User: The target is an HD domain-containing protein from the Terrabacteria group, possibly a single domain of it.

Target sequence: MIYTDKTKKAMKLCYEAHKDQVDKSGLPYVFHPAHVAEQMTDEATTIVALLHDVVEDTDYTLEDLAAEGFGKEILEAVALMTHEDDVPYLDYVAKLKDNPIARAVKLADLAHNSDLSRIGEVDEETKQRLEKYKKAMALLEENPLR

Starting minibinder: PPESPKAMFRELAEAYARGEADEADEFMALMALNRLAGEAGARRRSPSSPVSDEELLAVLRSVFGDDDDMDKYENLFEALVRRRRRR

Here is the predicted structure of the unmutated complex.
Amino acid sequence: MIYTDKTKKAMKLCYEAHKDQVDKSGLPYVFHPAHVAEQMTDEATTIVALLHDVVEDTDYTLEDLAAEGFGKEILEAVALMTHEDDVPYLDYVAKLKDNPIARAVKLADLAHNSDLSRIGEVDEETKQRLEKYKKAMALLEENPLR
Amino acid sequence: PPESPKAMFRELAEAYARGEADEADEFMALMALNRLAGEAGARRRSPSSPVSDEELLAVLRSVFGDDDDMDKYENLFEALVRRRRRR
Repeated sequence: MIYTDKTKKAMKLCYEAHKDQVDKSGLPYVFHPAHVAEQMTDEATTIVALLHDVVEDTDYTLEDLAAEGFGKEILEAVALMTHEDDVPYLDYVAKLKDNPIARAVKLADLAHNSDLSRIGEVDEETKQRLEKYKKAMALLEENPLR
Repeated sequence: PPESPKAMFRELAEAYARGEADEADEFMALMALNRLAGEAGARRRSPSSPVSDEELLAVLRSVFGDDDDMDKYENLFEALVRRRRRR
């Protein structure tokens, strides 16, 4: 995680966008993008990690992020991270794997979502979701374009 | 140039003491403290598990313990702990 004026702006927006959301365990959702950002080693991946669910899970838009001053590189990666309901999940993952920023963030996102220590009981729906995430991680690791 | 997590936490604690810190600033302070805890080798059950409040306080005291403004840092810490216990 990198601390700059730009990443601090992303941290504030991440908090404002997610502050009333909770995860499946009832914990504040903001800790998910915070954890993903902690795994990043440069400014661009830190920003995208903080913002990766903002467009998907809130009323914020890519236009809103542009108005905050985030550049084209960031907006492109956030757009790639945003999964639309009518796109099959592995097709969505395949589209982002050639963008180094989106790929790095998505790998950390999948790792956090797959962490069994955060999951209570593993029912059949959870097993199917974990298998989907395993396939996604394998797809992203086929070509190590880091 | 990147700012250190120690410098960022100090700056936010000063803003908090002046009544100038909002909830987003407190979130940033918690992220900085988590980074300081990682640098100090704080234990986690897994890479994604949060550092305990007790260990975060120990890290805070270790990093800032000789600072004349330690009361400001502890006051911000207490605010961060209160937010994490919302139910």

Where is the site?

Advisor: The binder's second helix lies across a hydrophobic patch formed by target M11, Y15, V30, F31 and A34, bordered by K8 and K12. Its N-terminal end meets target Y3, and a loop reaches target D115. All structures and outcomes here are computed, not measured in experiments.

User: What do the binder mutations A32F, R35L and R83I do?

Advisor: A32 and R35 graze target Y3, and R83 grazes target Y15. The variant is predicted to be neutral, so the start remains the incumbent. F32 settles against target Y3 and M11, L35 against M1 and I83 against Y15, but lost contacts at the binder's N-terminus may cancel these gains.

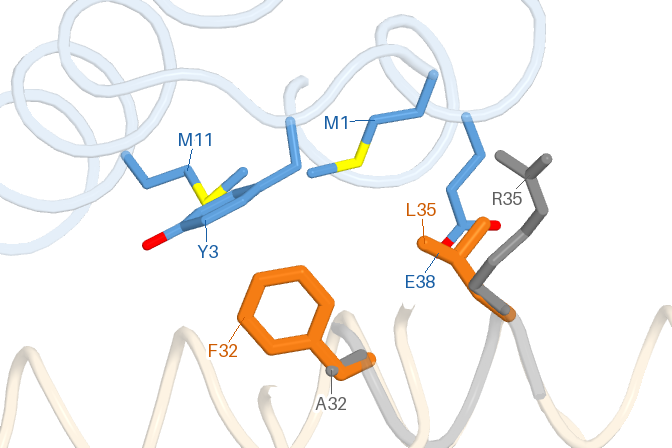
R35L and A32F near target M1, Y3 and M11, with old side chains gray, new ones orange and target residues blue. In every panel, a dashed line is a polar contact in that particular model; the description keeps to bonds found in a majority of the models.

User: And E3L, F27A and S49N?

Advisor: E3 pairs with target Y3 through the backbone and with K8 by charge. F27 rests on target Y15, V30 and A34, while S49 skims S117. Predicted binding is far weaker, with no reliable placement of the binder. Losing both an aromatic anchor and a salt bridge is a plausible cause.

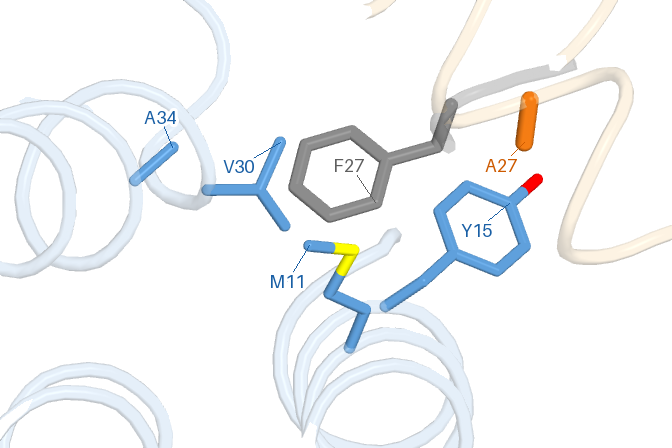
F27A with target M11, Y15, V30 and A34.

User: What about E23L, A32I and S46A?

Advisor: E23 lies against target Y15 and hydrogen-bonds to it, A32 grazes target Y3, and S46 hydrogen-bonds to target D115 and S117. The modelled interface deteriorates. L23 and I32 contact the tyrosines, but the hydrogen bonds from 23 and 46 vanish, which probably outweighs the added hydrophobic surface.

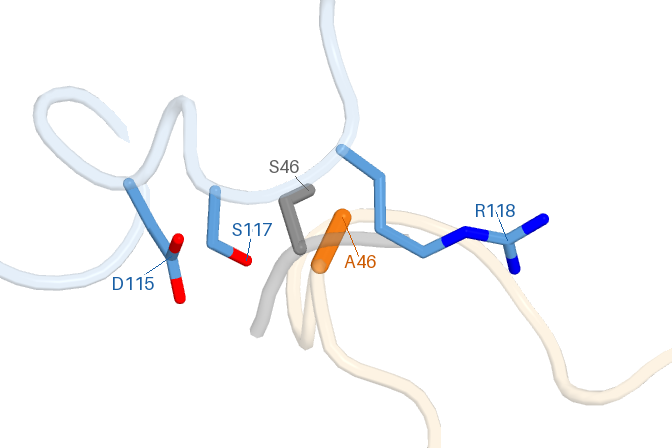
S46A with target D115, S117 and R118, the old binder overlaid on the new pose.

User: Suppose E23L comes with R35K and S48Y?

Advisor: Besides E23's bond to target Y15, this affects R35, at the edge of target Y3, and S48, which hydrogen-bonds to target D115 and touches R118. The combination is computed to be strongly unfavorable. No dependable pose emerges, so contacts cannot identify the cause.

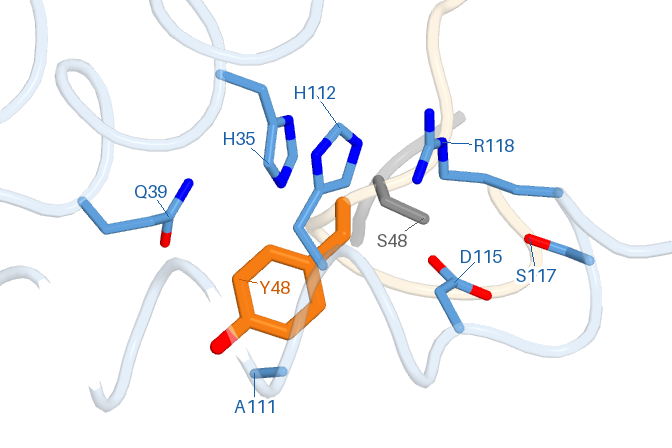
S48Y with target H112, D115, S117 and R118.

User: How do M28V, L80Y and R86Q fare?

Advisor: M28 lies against target K8, M11 and K12, whereas L80 and R86 have no consistent partner. The modelled interface improves, making this the incumbent. V28 keeps the target M11 contact and Y80 brushes F31. Binder D22 and E23 gain salt bridges to target K12 and K19, though E3 loses its own. The smaller valine may let the helix settle differently, but its effect isn't isolated.

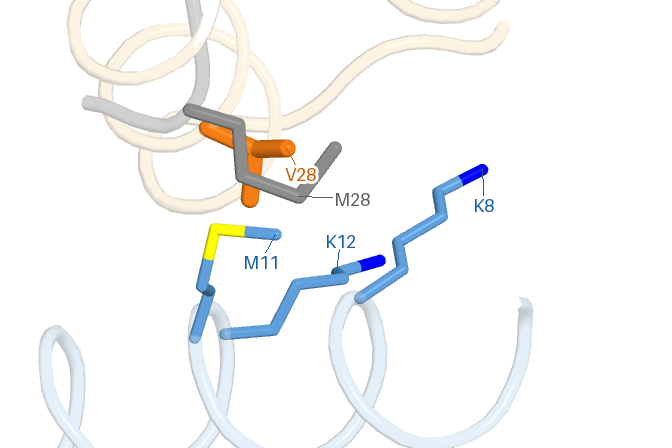
M28V with target K8, M11 and K12.

User: From there, D25N, S48M and R84L?

Advisor: D25 forms a salt bridge with target K12, S48 now only skims target H112, D115 and R118, and R84 has no stable contact. These mutations are predicted to be deleterious. M48 reaches target R118 and L84 grazes Y15, but N25 offers K12 only a neutral hydrogen bond, probably a poor substitute for a charge pair.

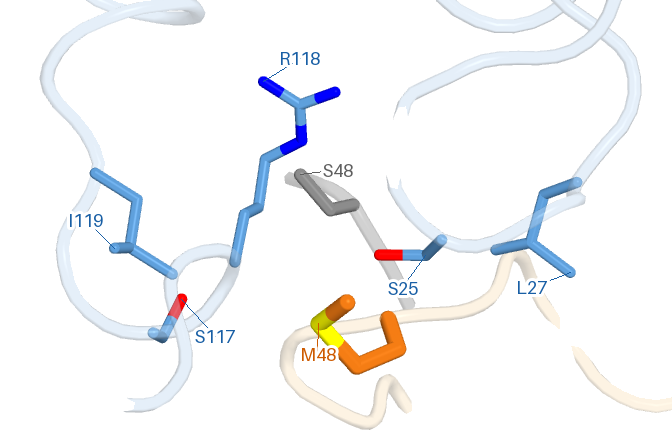
S48M with target L27, S117 and R118, the old binder overlaid on the new pose.

User: What happens with E23T, M31Q and P47S?

Advisor: E23 engages target Y15 and K19. M31 nestles among target M1, M11, A34 and L50, its backbone bonded to Y3, and P47 skims target H35, H112 and D115. The modelled interface deteriorates sharply. T23 loses both polar links, and Q31 retains only target M11. A polar amide likely suits this hydrophobic pocket poorly.

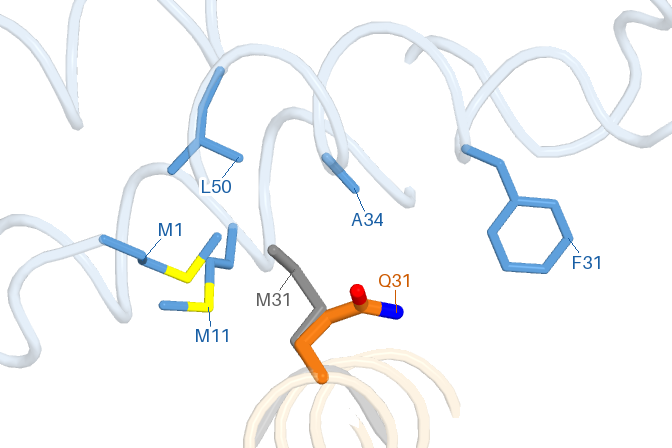
M31Q with target M1, M11, A34 and L50.

User: And L12F, M31L and R87Q?

Advisor: L12 grazes target K8, M31 occupies that pocket, and R87 pairs with target D20. Predicted binding is weaker. F12 and Q87 find no lasting partners, while L31 keeps target M11 and A34 but misses M1 and L50. Branched leucine may lack methionine's reach and flexibility.

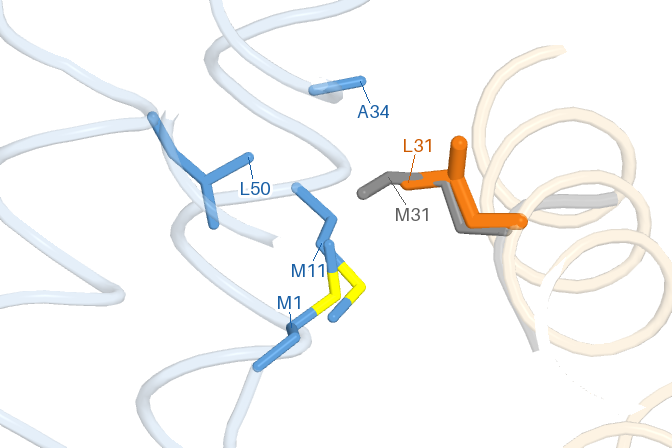
M31L with target M1, M11, A34 and L50.

User: What of V28D, P47Y and Y80V?

Advisor: V28 sits on target M11, while P47 and Y80 lightly touch the target near H35 and F31, respectively. The variant is predicted to be highly deleterious, and its pose is uncertain. Burying a carboxylate against methionine is one likely penalty.

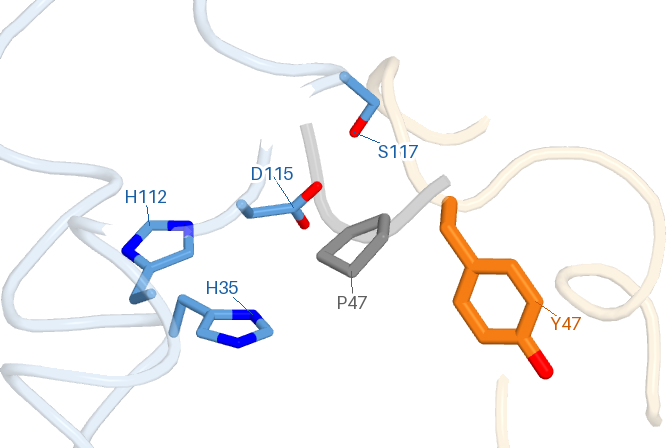
P47Y with target H35, H112 and D115, the variant overlaid on the earlier pose.

User: How about A24I, D25N and Y80H?

Advisor: A24 fits against target K12, Y15 and E16, D25 pairs with K12, and Y80 brushes target F31. Predicted binding is much weaker, and no trustworthy arrangement is found. Isoleucine may crowd the alanine's space just as the neighboring charge disappears.

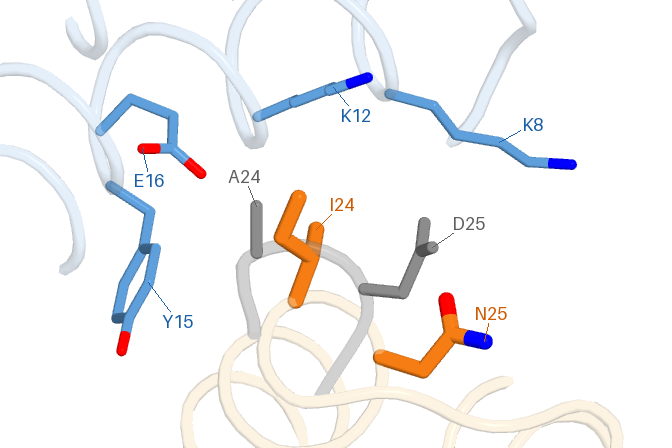
A24I and D25N with target K12, Y15 and E16.

User: And D22K, D25G and Y80A?

Advisor: Both aspartates pair with target K12, although D22 also sits near the like-charged target E16. Y80 brushes target F31. The result is computed to be very unfavorable, without a credible pose. Lysine could repel target K12, and glycine could loosen the helix. All three variants replacing Y80 lose the pose, but each carries other suspects.

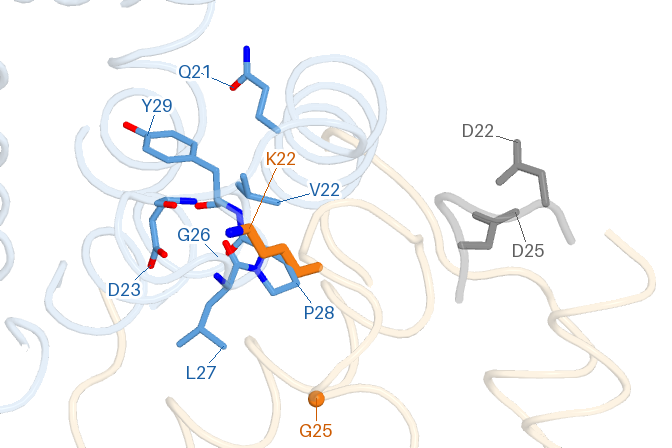
D22K and D25G with target Q21, V22, D23 and Y29, the variant overlaid on the earlier pose.

User: What do L30S, A32Q and S48E give?

Advisor: L30 leans on target F31, A32 grazes target Y3, and S48 skims target H112, D115 and R118. The modelled interface deteriorates. Q32 contacts target Y3, and E48 bonds with H112 and R118. However, S30 lets go of target F31 and binder M31 loses L50, suggesting that peripheral polar gains cannot repay lost central packing.

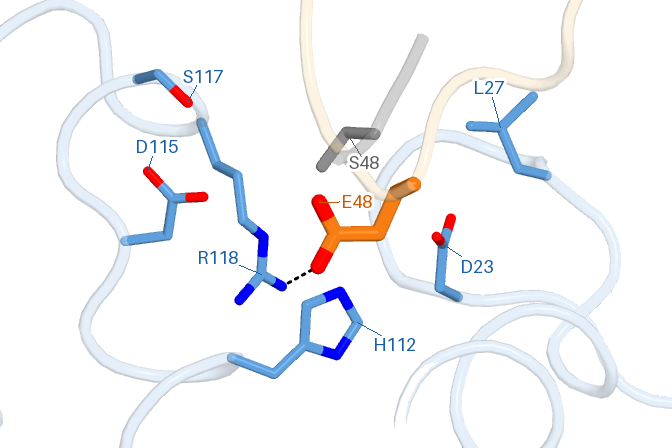
S48E with target H112, D115 and R118.

User: What about M8I, R35Q and R83Y?

Advisor: M8 touches target Y3 and M11, R35 rests on target Y3, and R83 grazes target Y15. This set is predicted to be beneficial and becomes the incumbent. The pose shifts: I8 meets target Y3 and K8, Y83 lies against F31, and Q35 makes only glancing contact. Binder A32 gains a backbone hydrogen bond to target Y3, and E3 regains K8, while the D22 and E23 salt bridges go. Closer engagement of the two target aromatics may explain the gain, which no single mutation can claim.

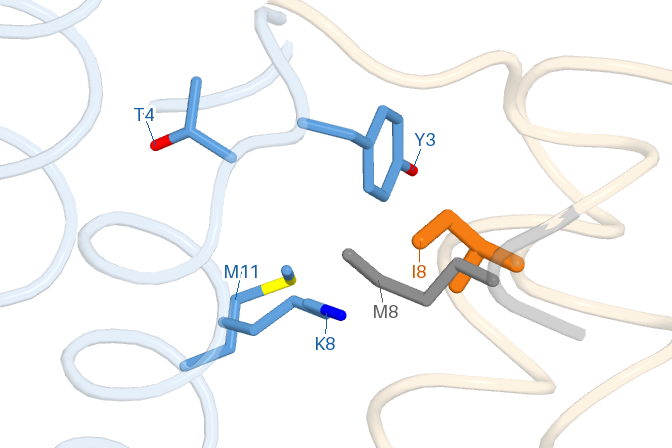
M8I with target Y3, K8 and M11.

User: On that design, A32Q, S48E and L57E?

Advisor: A32 now sits against target Y3 with that backbone bond, while S48 and L57 have no regular target partner. Predicted binding weakens greatly. Q32 loses target Y3, neither glutamate finds a partner, and binder I8 and E11 lose target K8. Glutamine may fit poorly here, or E57 may disturb the binder's fold.

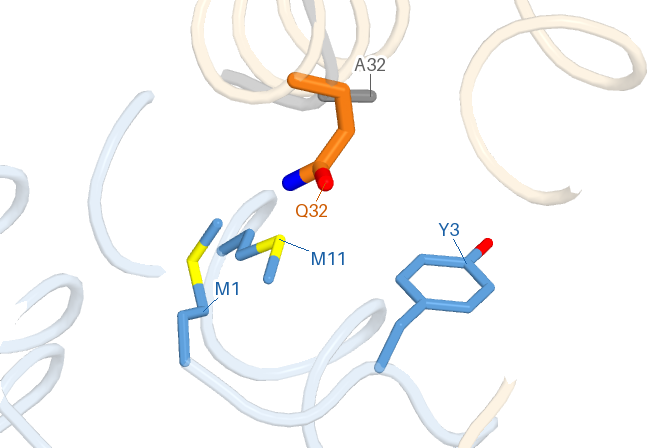
A32Q with target M1, Y3 and M11.

User: And M31H, N34A and Q86R?

Advisor: M31 contacts target M1, M11, A34 and Y3, N34 hydrogen-bonds to target E38, and Q86 lies on target P28 and F31. These are computed to be strongly unfavorable. H31 reaches target F31 but, like the other replacements at 31, misses M1. The E38 bond disappears and R86 merely grazes target Y15, so several losses probably add up.

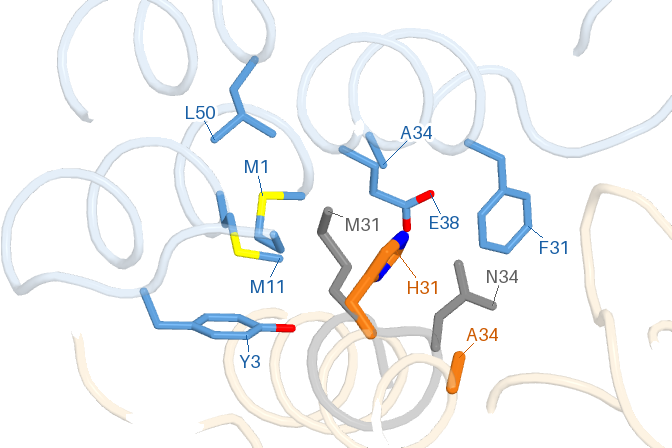
M31H and N34A with target M1, M11, F31, A34 and E38.

User: What follows from P1S, A32Q and R43E?

Advisor: P1 skims target Y3 and T4, A32 holds Y3, and R43 has no steady partner. The modelled interface deteriorates markedly. Q32 still touches target Y3 but loses the backbone bond, and binder P2 and E3 release target I2 and Y3. Disruption around the target's N-terminus is the likely cost.

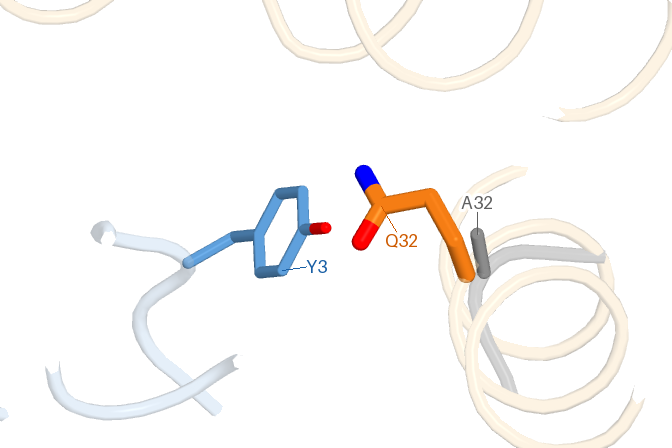
A32Q with target Y3.

User: How do P1L, F27I and Q35R turn out?

Advisor: F27 covers target M11, Y15 and V30, while P1 and Q35 sit at the fringe of target Y3. Predicted binding is far weaker, and the binder cannot be placed reliably. As with alanine earlier, isoleucine may fail to replace the ring's broad surface.

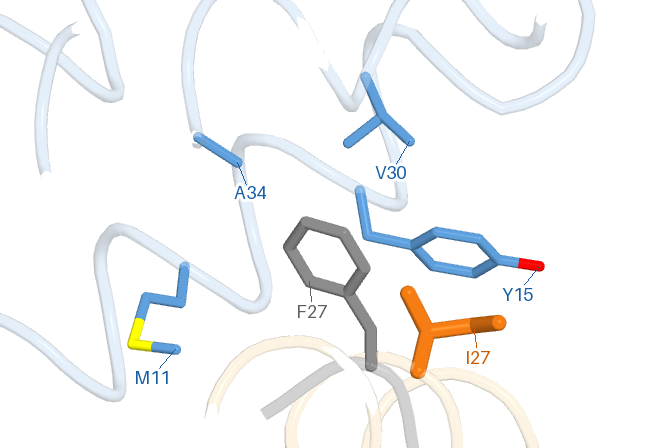
F27I with target M11, Y15, V30 and A34.

User: Which design is best overall?

Advisor: The incumbent, carrying M8I, M28V, R35Q, L80Y, R83Y and R86Q. Its interface is confidently modelled, and its predicted binding is far stronger than the start's.

Final sequence: PPESPKAIFRELAEAYARGEADEADEFVALMALNQLAGEAGARRRSPSSPVSDEELLAVLRSVFGDDDDMDKYENLFEAYVRYRRQR

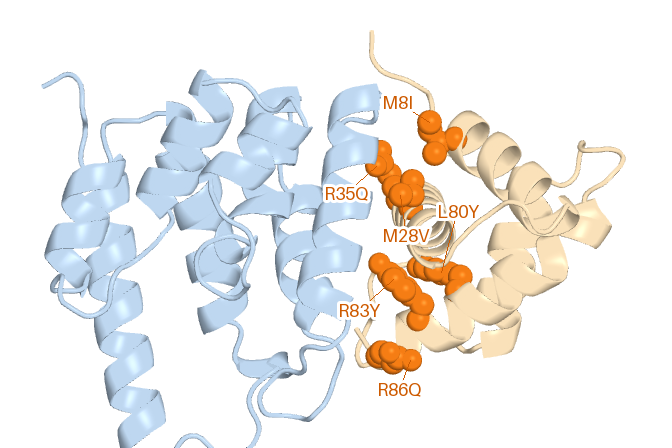
The final complex, target pale blue and binder pale orange, with side chains differing from the start as orange spheres.

User: What does this target want from a binder?

Advisor: The predictions favor a hydrophobic center around target M11, with an aromatic ring at binder 27, compact valine at 28 and flexible methionine at 31. Binder I8 and A32, together with E3's backbone, hold target Y3, while Y83, Q86 and R87 cover target F31. At the rim, they favor acidic residues at binder 3, 11 and 25 facing target K8 and K12, a small residue at 24, and hydrogen bonds from binder E23 and N34 to target Y15 and E38.

They disfavor polar replacements at binder 28, 30 and 31, glutamine at 32, losing the ring at 27 or 80, and neutralizing the rim's acids. Extra contacts from binder 48 bring no net predicted gain. Because mutations come in groups, each single-position preference remains an inference.